# Binding the basic edge of uS10: worked problems

The target is the bacterial small ribosomal subunit protein uS10, or one domain of it. The site poses a mixed chemical problem. One target strand, from Gln4 to Ser12, alternates basic residues (Lys5, Arg7, Arg9, Lys11) with greasy ones (Ile6, Ile8, Leu10). Beside it, a target helix offers Val17, Ile25, Val29 and Ala32, with Lys24 among them. A binder must cover the greasy patches, pair with the strand and live with a good deal of positive charge.

Target sequence: MAGQKIRIRLKSYDHEVIDQSAKKIVETVTNAGATVVGPVPLPTEKNVFCVIRSPHKYKDSREHFEMRTHKRLIDIVDSDPEGRGLPDAH

The starting design is a 67-residue minibinder. Its helix 1 faces the target helix, its strand 3 runs along the target strand, and its tail is rich in aspartate.

Starting design: SEENRRRVFRAIELVRAAGVDIVEIIEQPPDPARGQLLRFRLYAAEGGRTINIILMNADADDEDDDQ

Co-folded model of the target and the binder:
């Protein structure tokens, strides 16, 4: 059955922060009475950068650094047809 | 439509109520090819670190948009 949903995609370089935030969002949305799916880990994006190495410094220490973007997906599924699926956060 | 905007803004308020410190909210063009109706980028801070949040209202059964 096709329905509209709110999709929340979190991105962060810090996996601890993203997991904490995803958990807090899921808990808050669930406590507000909405149906939530997730958090689902999405594939981590990895970008590798090769920095300019100094000649004759360390041949096997060529500086590659990588930035990992962690991603989490949270879906809020509105099961209330009255348009009050996301109640006030009072 | 206006109901969709109301739902999206309520979701943003719930993110804020969860303790996520939203610093900036930017409305972005939706991607109708992916069934997106509304799309917002939220910049947030948590413990001195930045979190990017894409919040969108989309069709529920988008089969090839999830990686």
């Amino acid at each position: 059955m096709a329905g509209q949903k709110i999709r929340i995609r979190l991105k962060s370089y810090d996996h601890e922060v993203i997991d904490q935030s995803a958990k807090k969002i899921v808990e808050t949305v669930t406590n507000a009475g909405a149906t939530v799916v997730g958090p689902v880990p999405l594939p981590t994006e990895k970008n590798v950068f090769c920095v300019i190495r100094s000649p004759h410094k360390y041949k096997d220490s060529r500086e590659h650094f990588e930035m990992r973007t962690h991603k989490r997906l949270i879906d809020i599924v509105d099961s209330d047809p009255e348009g009050r699926g996301l109640p006030d956060a009072h | 439509s206006e109901e969709n905007r109301r739902r999206v803004f309520r979701a943003i308020e719930l993110v804020r109520a969860a303790g996520v410190d939203i610093v900036e909210i930017i409305e972005q063009p939706p991607d109708p090819a992916r069934g997106q109706l509304l799309r917002f980028r939220l910049y947030a801070a948590e413990g001195g670190r930045t979190i990017n949040i894409i919040l969108m209202n989309a069709d529920a059964d988008d089969e090839d948009d999830d990686q």

Structures and outcomes alike are computed by models, and no experiment has tested them. In each problem the parent is the best design so far; a variant replaces it only when the solution says so.

## 1. V15A

Problem: Val15 sits on the binder's helix 1, facing the target helix. The change to Ala keeps the residue nonpolar but trims it. Can the interface spare the bulk?

Solution: V15A is expected to hurt badly, and the parent stays. In the parent, Val15 rests against target Ile25. With Ala15, the model no longer settles on a reliable pose. The likely reason is size: Ala offers less greasy surface to cover Ile25.

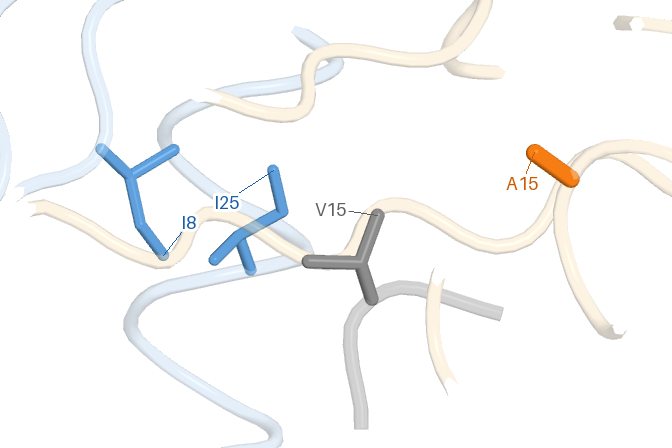
Close-up of V15A, the variant laid onto the earlier design's pose, with the old side chain gray, the new one orange and target residues Ile8 and Ile25 blue. The close-ups each come from a single predicted structure, whose polar contacts are dashed; a bond that most other predictions lack is treated as absent in the text.

## 2. N52E

Problem: Asn52 lies in the middle of binder strand 3, alongside the basic target strand. The change to Glu adds a negative charge. Does that charge pay?

Solution: Predicted binding is about the same, so the parent is kept. Residue 52 pairs backbone to backbone with target Lys11 both before and after, and Glu52 gains no salt bridge. Elsewhere, Thr50 loses a backbone hydrogen bond to target Ser12, and Ala60 loses its contact with target Gly3. The charge probably adds little here because it finds no steady partner.

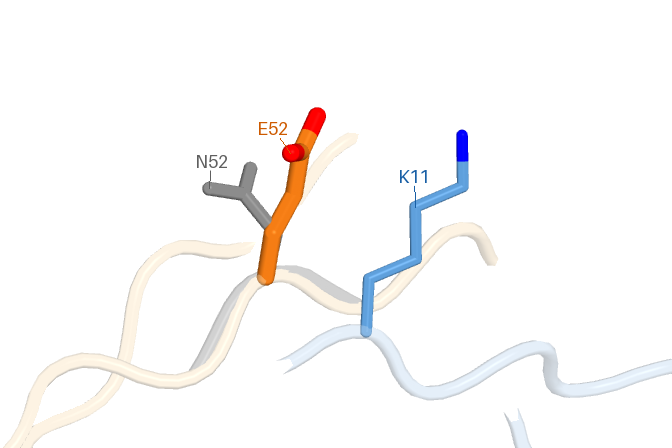
Close-up of N52E, with target residue Lys11 drawn.

## 3. D61P

Problem: Asp61 is in the loop after strand 3, near the start of the target chain. The change to Pro removes a charge and stiffens the backbone. Does either effect matter?

Solution: The variant is computed to be neutral, and the parent stays. Asp61 only grazes target Met1, and Pro61 has no lasting contact. Ala60 also loses its touch on target Gly3. With so little contact to lose at position 61, a small effect is unsurprising.

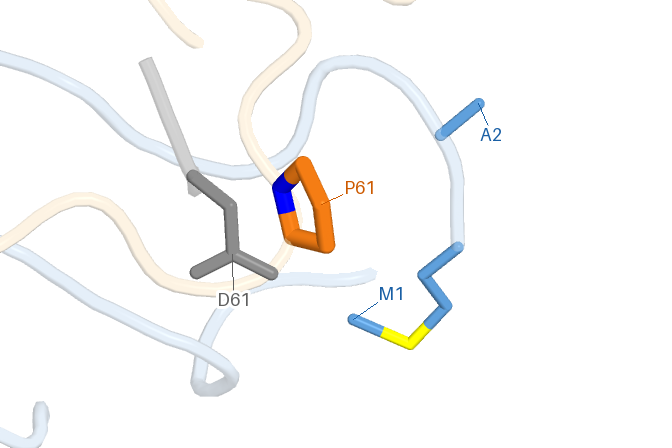
Close-up of D61P, with target residues Met1 and Ala2 drawn.

## 4. A17N

Problem: Ala17 is on helix 1, two residues after Val15. The change to Asn brings a larger, polar side chain. Is there a use for it?

Solution: No clear effect is predicted, and the parent is retained. Both Ala17 and Asn17 make only slight contact with target Thr28, while Ala60 again loses its contact with target Gly3. Position 17 seems to lie at the margin of the interface, where polarity is tolerated.

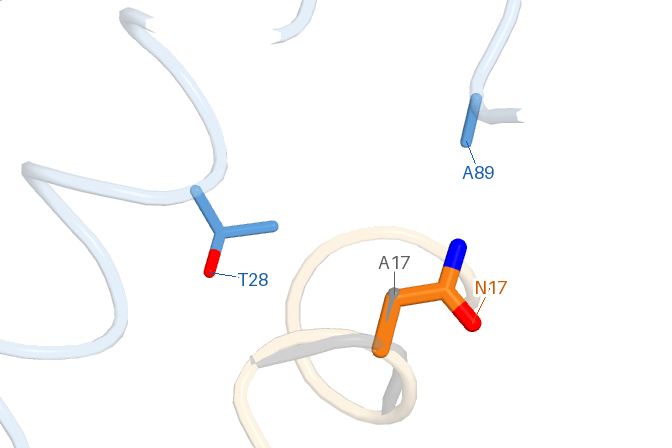
Close-up of A17N, with target residues Thr28 and Ala89 drawn.

## 5. N52D + M56K

Problem: Both changes fall on strand 3. One gives position 52 a short acid; the other replaces greasy Met56 with a positively charged Lys, beside a target strand that is already basic. What is the net result?

Solution: The pair is predicted to bind more tightly, and the variant becomes the parent. The pose shifts. Residue 52 now pairs with target Arg9 instead of Lys11, and Asp52 adds a salt bridge to Arg9. Residue 56 moves from pairing with and resting on target Arg7 to doing the same with target Lys5, though Lys56 has the like charge of Arg7 nearby. The shift also costs Glu46 its salt bridge to target Lys24. Opposite charges at Asp52 and Arg9 plausibly help, but the two changes came together, so neither can be credited alone.

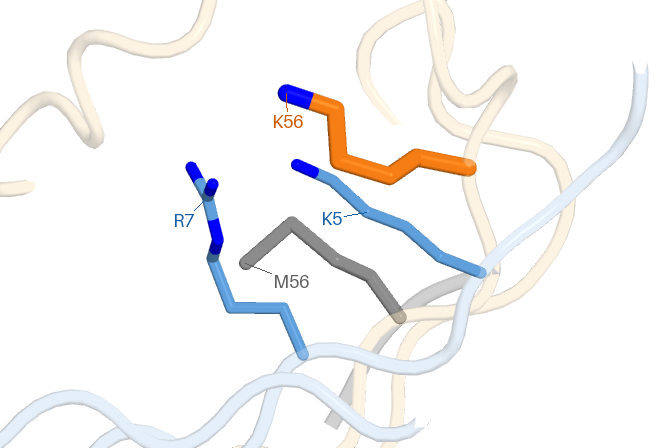
Close-up of M56K, the old binder laid onto the new pose, with target residues Lys5 and Arg7 drawn.

## 6. A17T + K56N

Problem: This variant puts a small, branched polar residue at helix position 17 and swaps the new Lys56 for neutral Asn. Can the design do without that lysine?

Solution: Predicted binding is much weaker, so the parent stays. The pose shifts again. Lys56 had paired with target Lys5 and rested on it; Asn56 keeps no steady contact. Thr17 loses the faint touch on target Thr28. The larger loss of contact is at position 56, but the changes are not separated, and the contacts don't show what moves the pose.

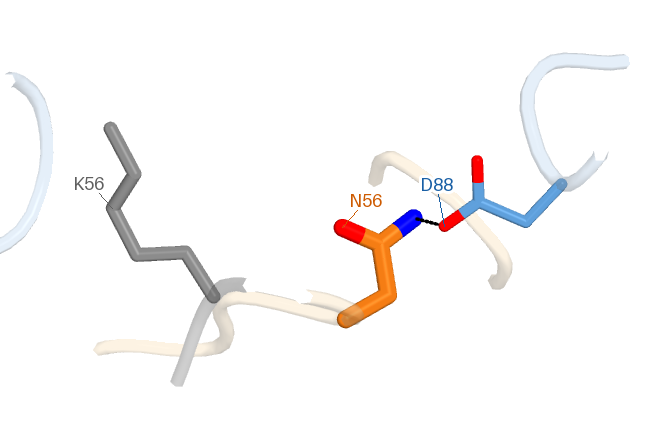
Close-up of K56N, the old binder laid onto the new pose, with target residue Asp88 drawn.

## 7. T50S + D52N

Problem: Two strand 3 residues change. Thr50 loses a methyl group as Ser, and Asp52 loses its charge as Asn. How much does the strand depend on these side chains?

Solution: The variant is computed to be about equal to the parent, which is kept. Ser50 still pairs with target Lys11 and Asn52 with target Arg9, both through the backbone. The salt bridge from residue 52 to Arg9 disappears, as does Ile53's contact with target Ile8, while Asp65 gains a salt bridge to target Arg7. That new charge pair may offset the lost one.

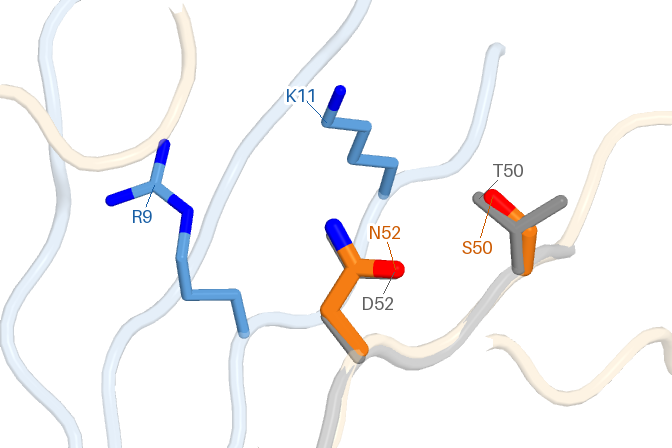
Close-up of D52N and T50S, with target residues Arg9 and Lys11 drawn.

## 8. T50P + D52E

Problem: The same two positions change differently: Pro, a poor fit for most strands, at 50, and the longer acid Glu at 52. Does the strand hold?

Solution: Little net change is predicted, and the parent remains. Even so, the pose moves. Pro50 trades its backbone pairing with target Lys11 for a backbone hydrogen bond to target Ser12. Glu52 pairs with Lys11 rather than Arg9 and loses the salt bridge. Val20 regains contact with target Ile25, and Leu37 loses contact with target Gln4. These gains and losses don't show why the outcome balances.

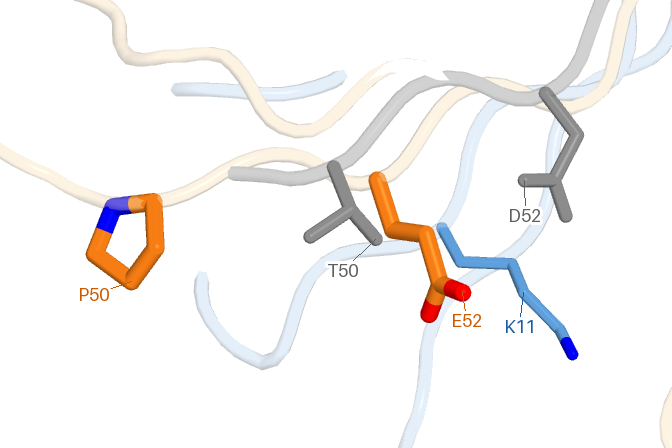
Close-up of D52E and T50P, the old binder laid onto the new pose, with target residue Lys11 drawn.

## 9. D62T

Problem: Asp62 belongs to the acidic tail of the binder. The change to Thr keeps it polar but removes the charge. Is this one acid essential?

Solution: Predicted binding hardly changes, so the parent is kept. Asp62 makes a salt bridge and a backbone hydrogen bond to target Arg7, and Thr62 makes neither. On helix 1, Leu14 gains contact with target Thr28 as Ala18 loses it. Other acids in the tail may keep the area negative enough to soften the loss.

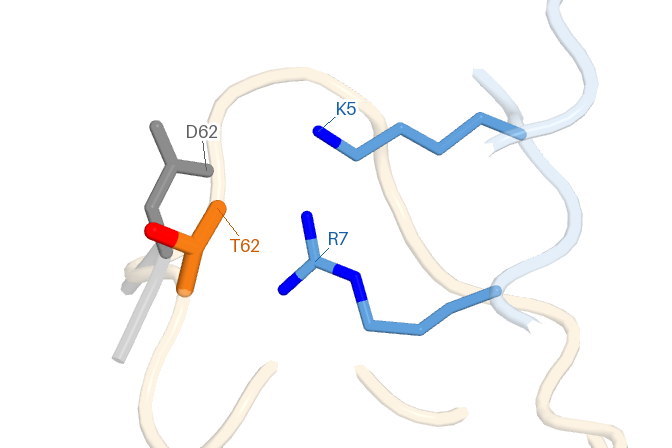
Close-up of D62T, with target residues Lys5 and Arg7 drawn.

## 10. N4Y + L14M

Problem: Both changes are on helix 1. Polar Asn4 becomes a large aromatic Tyr, and Leu14 becomes the more flexible Met. Does the helix gain?

Solution: The variant is predicted to bind more tightly and becomes the parent. Asn4 only brushed target Gln4, whereas Tyr4 rests firmly against it. Met14 keeps Leu14's contacts with target Val29 and Ala32, and Ala18 loses contact with target Thr28. The larger surface of Tyr4 is a reasonable explanation, though the contacts can't rule out a share for Met14.

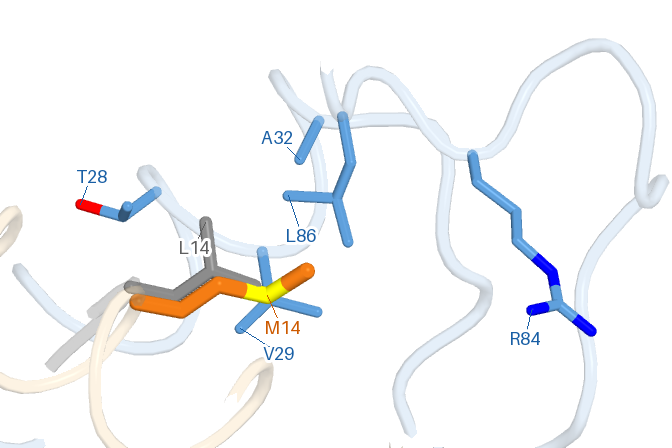
Close-up of L14M, with target residues Thr28, Val29, Ala32, Arg84 and Leu86 drawn.

## 11. D62T

Problem: The change from Asp62 to Thr returns, now beside the altered helix. Does the new background alter the answer?

Solution: It is again computed to be neutral, and the parent stays. In this parent Asp62 has only a light contact with target Arg7, while Thr62 makes a backbone hydrogen bond to it. A polar, uncharged residue appears to be tolerated here.

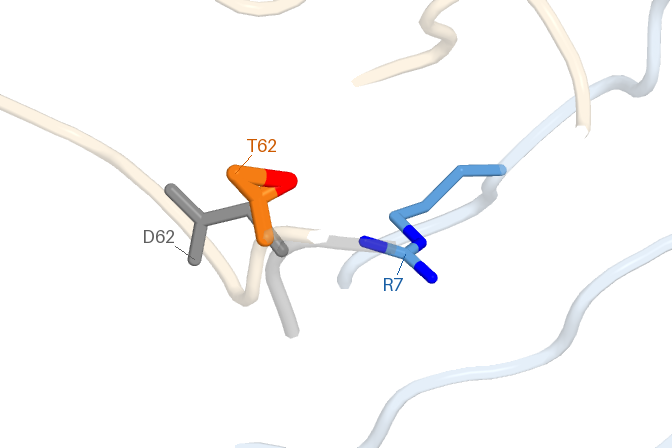
Close-up of D62T in the newer parent, with target residue Arg7 drawn.

## 12. R49F

Problem: Arg49 opens strand 3, near both the target strand and the target helix. The change to Phe gives up charge and hydrogen bonding for an aromatic ring. Which suits the spot?

Solution: R49F is computed to be favorable, and the variant becomes the parent. Arg49 lies against target Ser12 and Val17 and hydrogen-bonds to target Ser21. Phe49 gives up that bond but covers Leu10, Val17 and Ser21, and neighboring Gly48 gains backbone pairing with target Tyr13. Since this change is alone, the benefit belongs to it, probably because a greasy ring suits Leu10 and Val17 better than a charge does.

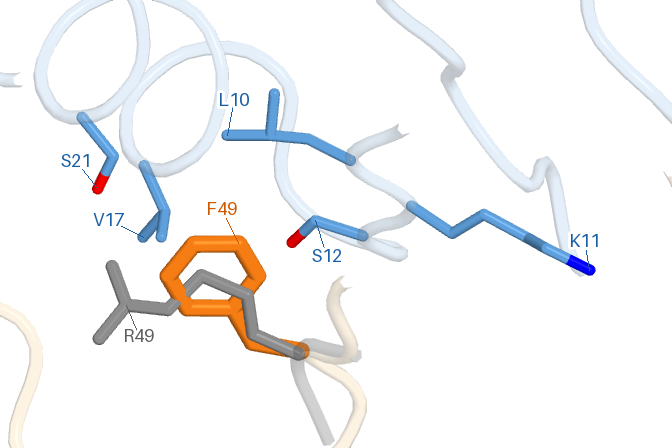
Close-up of R49F, with target residues Leu10, Lys11, Ser12, Val17 and Ser21 drawn.

## 13. R10L

Problem: Arg10 is on helix 1, between positions 4 and 14. The change to Leu swaps a positive charge for a greasy side chain. Does the target notice?

Solution: Predicted binding stays about level, and the parent is kept. Neither Arg10 nor Leu10 of the binder has a steady contact with the target. Asp62 loses a salt bridge to target Lys5, without a visible penalty. A side chain that doesn't reach the target has little direct say.

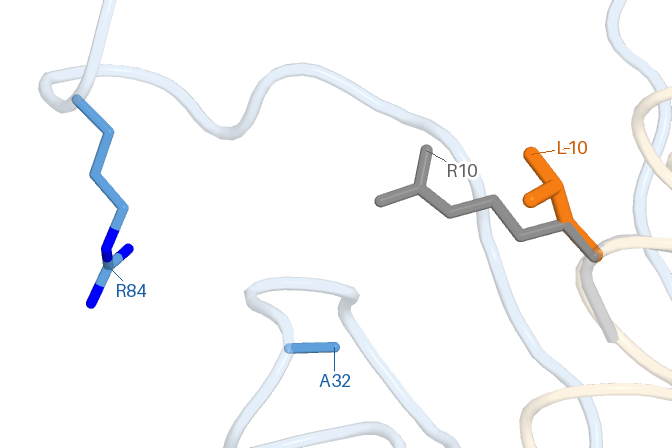
Close-up of R10L, with target residues Ala32 and Arg84 drawn.

## 14. A18G + I53Y

Problem: Ala18 on helix 1 shrinks to Gly, and Ile53 on strand 3 becomes the bulky aromatic Tyr. Can the interface absorb both?

Solution: The pair is expected to hurt badly, so the parent stays. Ala18 touches target Lys24 and Ile25, and Ile53 covers target Ile8; in the variant, neither position has a trustworthy pose. Gly removes greasy surface, while Tyr adds bulk, so either could be at fault.

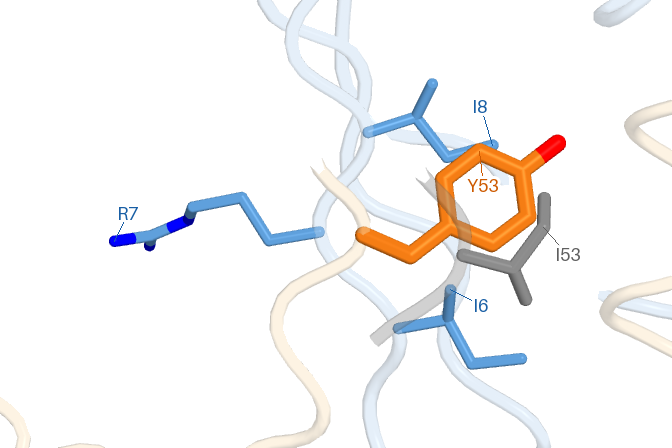
Close-up of I53Y, with target residues Ile6, Arg7 and Ile8 drawn.

## 15. R10E + A18L

Problem: On helix 1, Arg10 reverses its charge as Glu, and Ala18 grows into Leu. Is more greasy surface at 18 welcome?

Solution: Predicted binding is far weaker, and the parent is retained. Leu18 actually touches more of the target, adding Ser21 to Lys24 and Ile25. Yet Val15 loses target Ile25 and Tyr4 loses target Gln4. Residue 10 has no steady contact either way. Leu18 may be too large for its place, although R10E is not excluded as a cause.

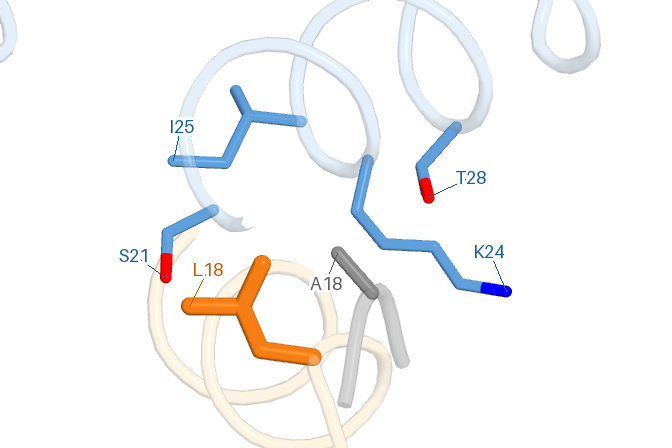
Close-up of A18L, with target residues Ser21, Lys24, Ile25 and Thr28 drawn.

## 16. Y4F + R7M

Problem: Tyr4 loses its hydroxyl as Phe, and the binder's Arg7, further along helix 1, becomes uncharged Met. Are those polar groups needed?

Solution: The variant is predicted to bind about as well as the parent, which stays. Phe4 rests on target Gln4 just as Tyr4 does, and residue 7 keeps its light contacts with target Gln4 and Ile6. Lys56 loses contact with target Arg7, while Phe49 gains target Ser12. The ring at position 4 seems to matter more than its hydroxyl.

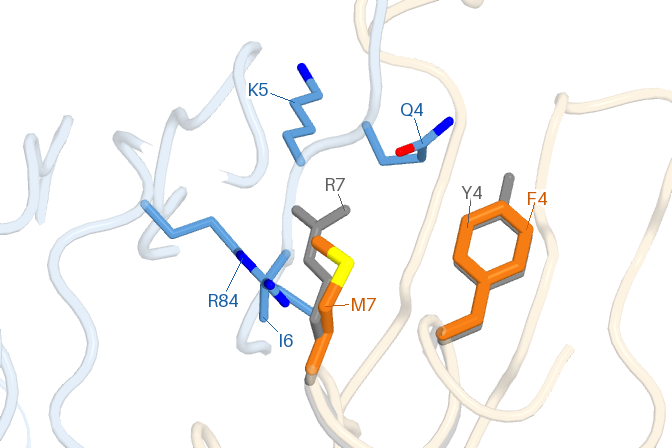
Close-up of R7M and Y4F, with target residues Gln4, Lys5, Ile6 and Arg84 drawn.

## 17. R10A + F49R

Problem: Arg10 shrinks to Ala, and Phe49 goes back to the original Arg. Does position 49 still prefer a ring?

Solution: Predicted binding is weaker, and the parent is kept. Arg49 recovers the hydrogen bond to target Ser21 and still lies on target Val17, but it leaves Leu10 uncovered, and Gly48 loses its pairing with target Tyr13. Ala10 makes slight contact with target Leu86 and Pro87. The lost greasy cover agrees with the R49F result, though R10A came along too.

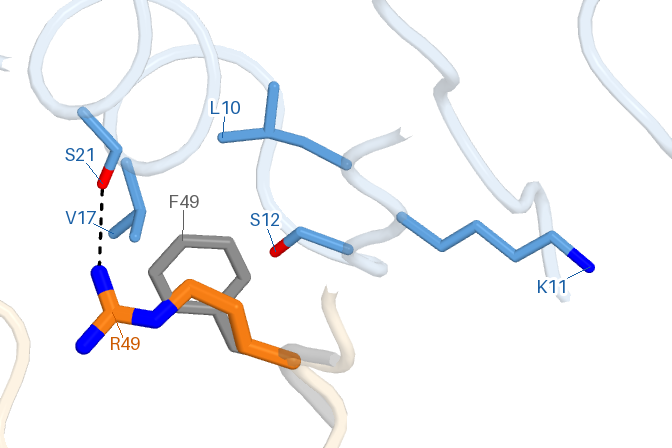
Close-up of F49R, with target residues Leu10, Lys11, Ser12, Val17 and Ser21 drawn.

## 18. A18Q

Problem: Ala18 on helix 1 becomes Gln, longer and polar. With no other change present, what does the position accept?

Solution: A18Q is computed to be strongly unfavorable, and the parent stays. Ala18's contacts with target Lys24 and Ile25 give way to a model without a dependable pose. A long polar side chain is probably a poor match for this close, partly greasy contact.

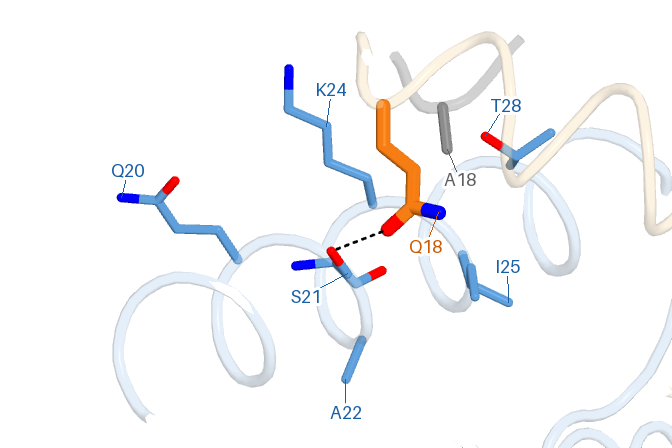
Close-up of A18Q, with target residues Gln20, Ser21, Ala22, Lys24, Ile25 and Thr28 drawn.

## The best design

The best design is the variant from problem 12. It carries N4Y, L14M, R49F, N52D and M56K, and is predicted to bind far more tightly than the start.

Final design: SEEYRRRVFRAIEMVRAAGVDIVEIIEQPPDPARGQLLRFRLYAAEGGFTIDIILKNADADDEDDDQ

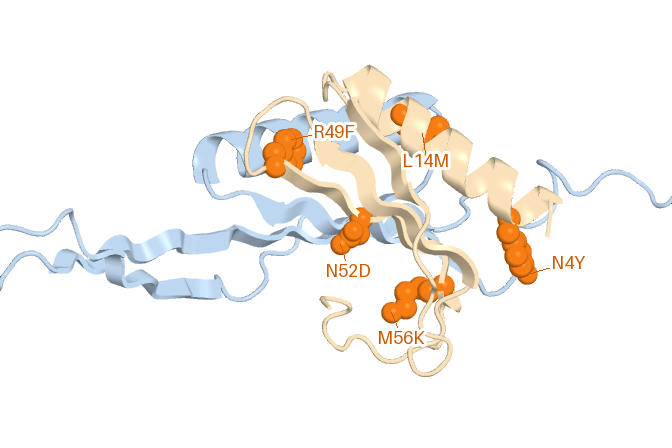
The whole final complex, target pale blue and binder pale orange, with the side chains that differ from the start shown as orange spheres.

## What this target wants from a binder

The predictions favor a snug, greasy helix face. Position 15 wants the bulk of Val against target Ile25, since Ala is expected to hurt badly. Position 18 wants Ala: Gln alone fails in the models, and Gly and Leu fail too, though each came with another change. At position 4, an aromatic ring over target Gln4 looks useful, with or without the hydroxyl, but its gain arrived together with L14M.

On strand 3, the clearest preference is Phe at 49, covering target Leu10 and Val17. Ile53 covers target Ile8, and replacing it with Tyr is risky, though untested alone. Backbone pairing with the target strand recurs in the models and is worth preserving. An acid at 52 can meet target Arg9, but its value is unproven, because variants without that salt bridge show no clear predicted loss. Lys56 belongs to the improved design despite target Arg7 nearby; Asn there accompanied a large predicted loss, alongside A17T.

The acidic tail suits the basic strand, with salt bridges to target Lys5, Arg7, Arg9, Lys11 and Lys71 in the final model. No single acid is shown to be essential, and Thr at 62 is tolerated twice. Positions 10, 17 and 61 accept some changes at little predicted cost. What the predictions advise against is trimming Val15, altering Ala18 or returning Arg to position 49.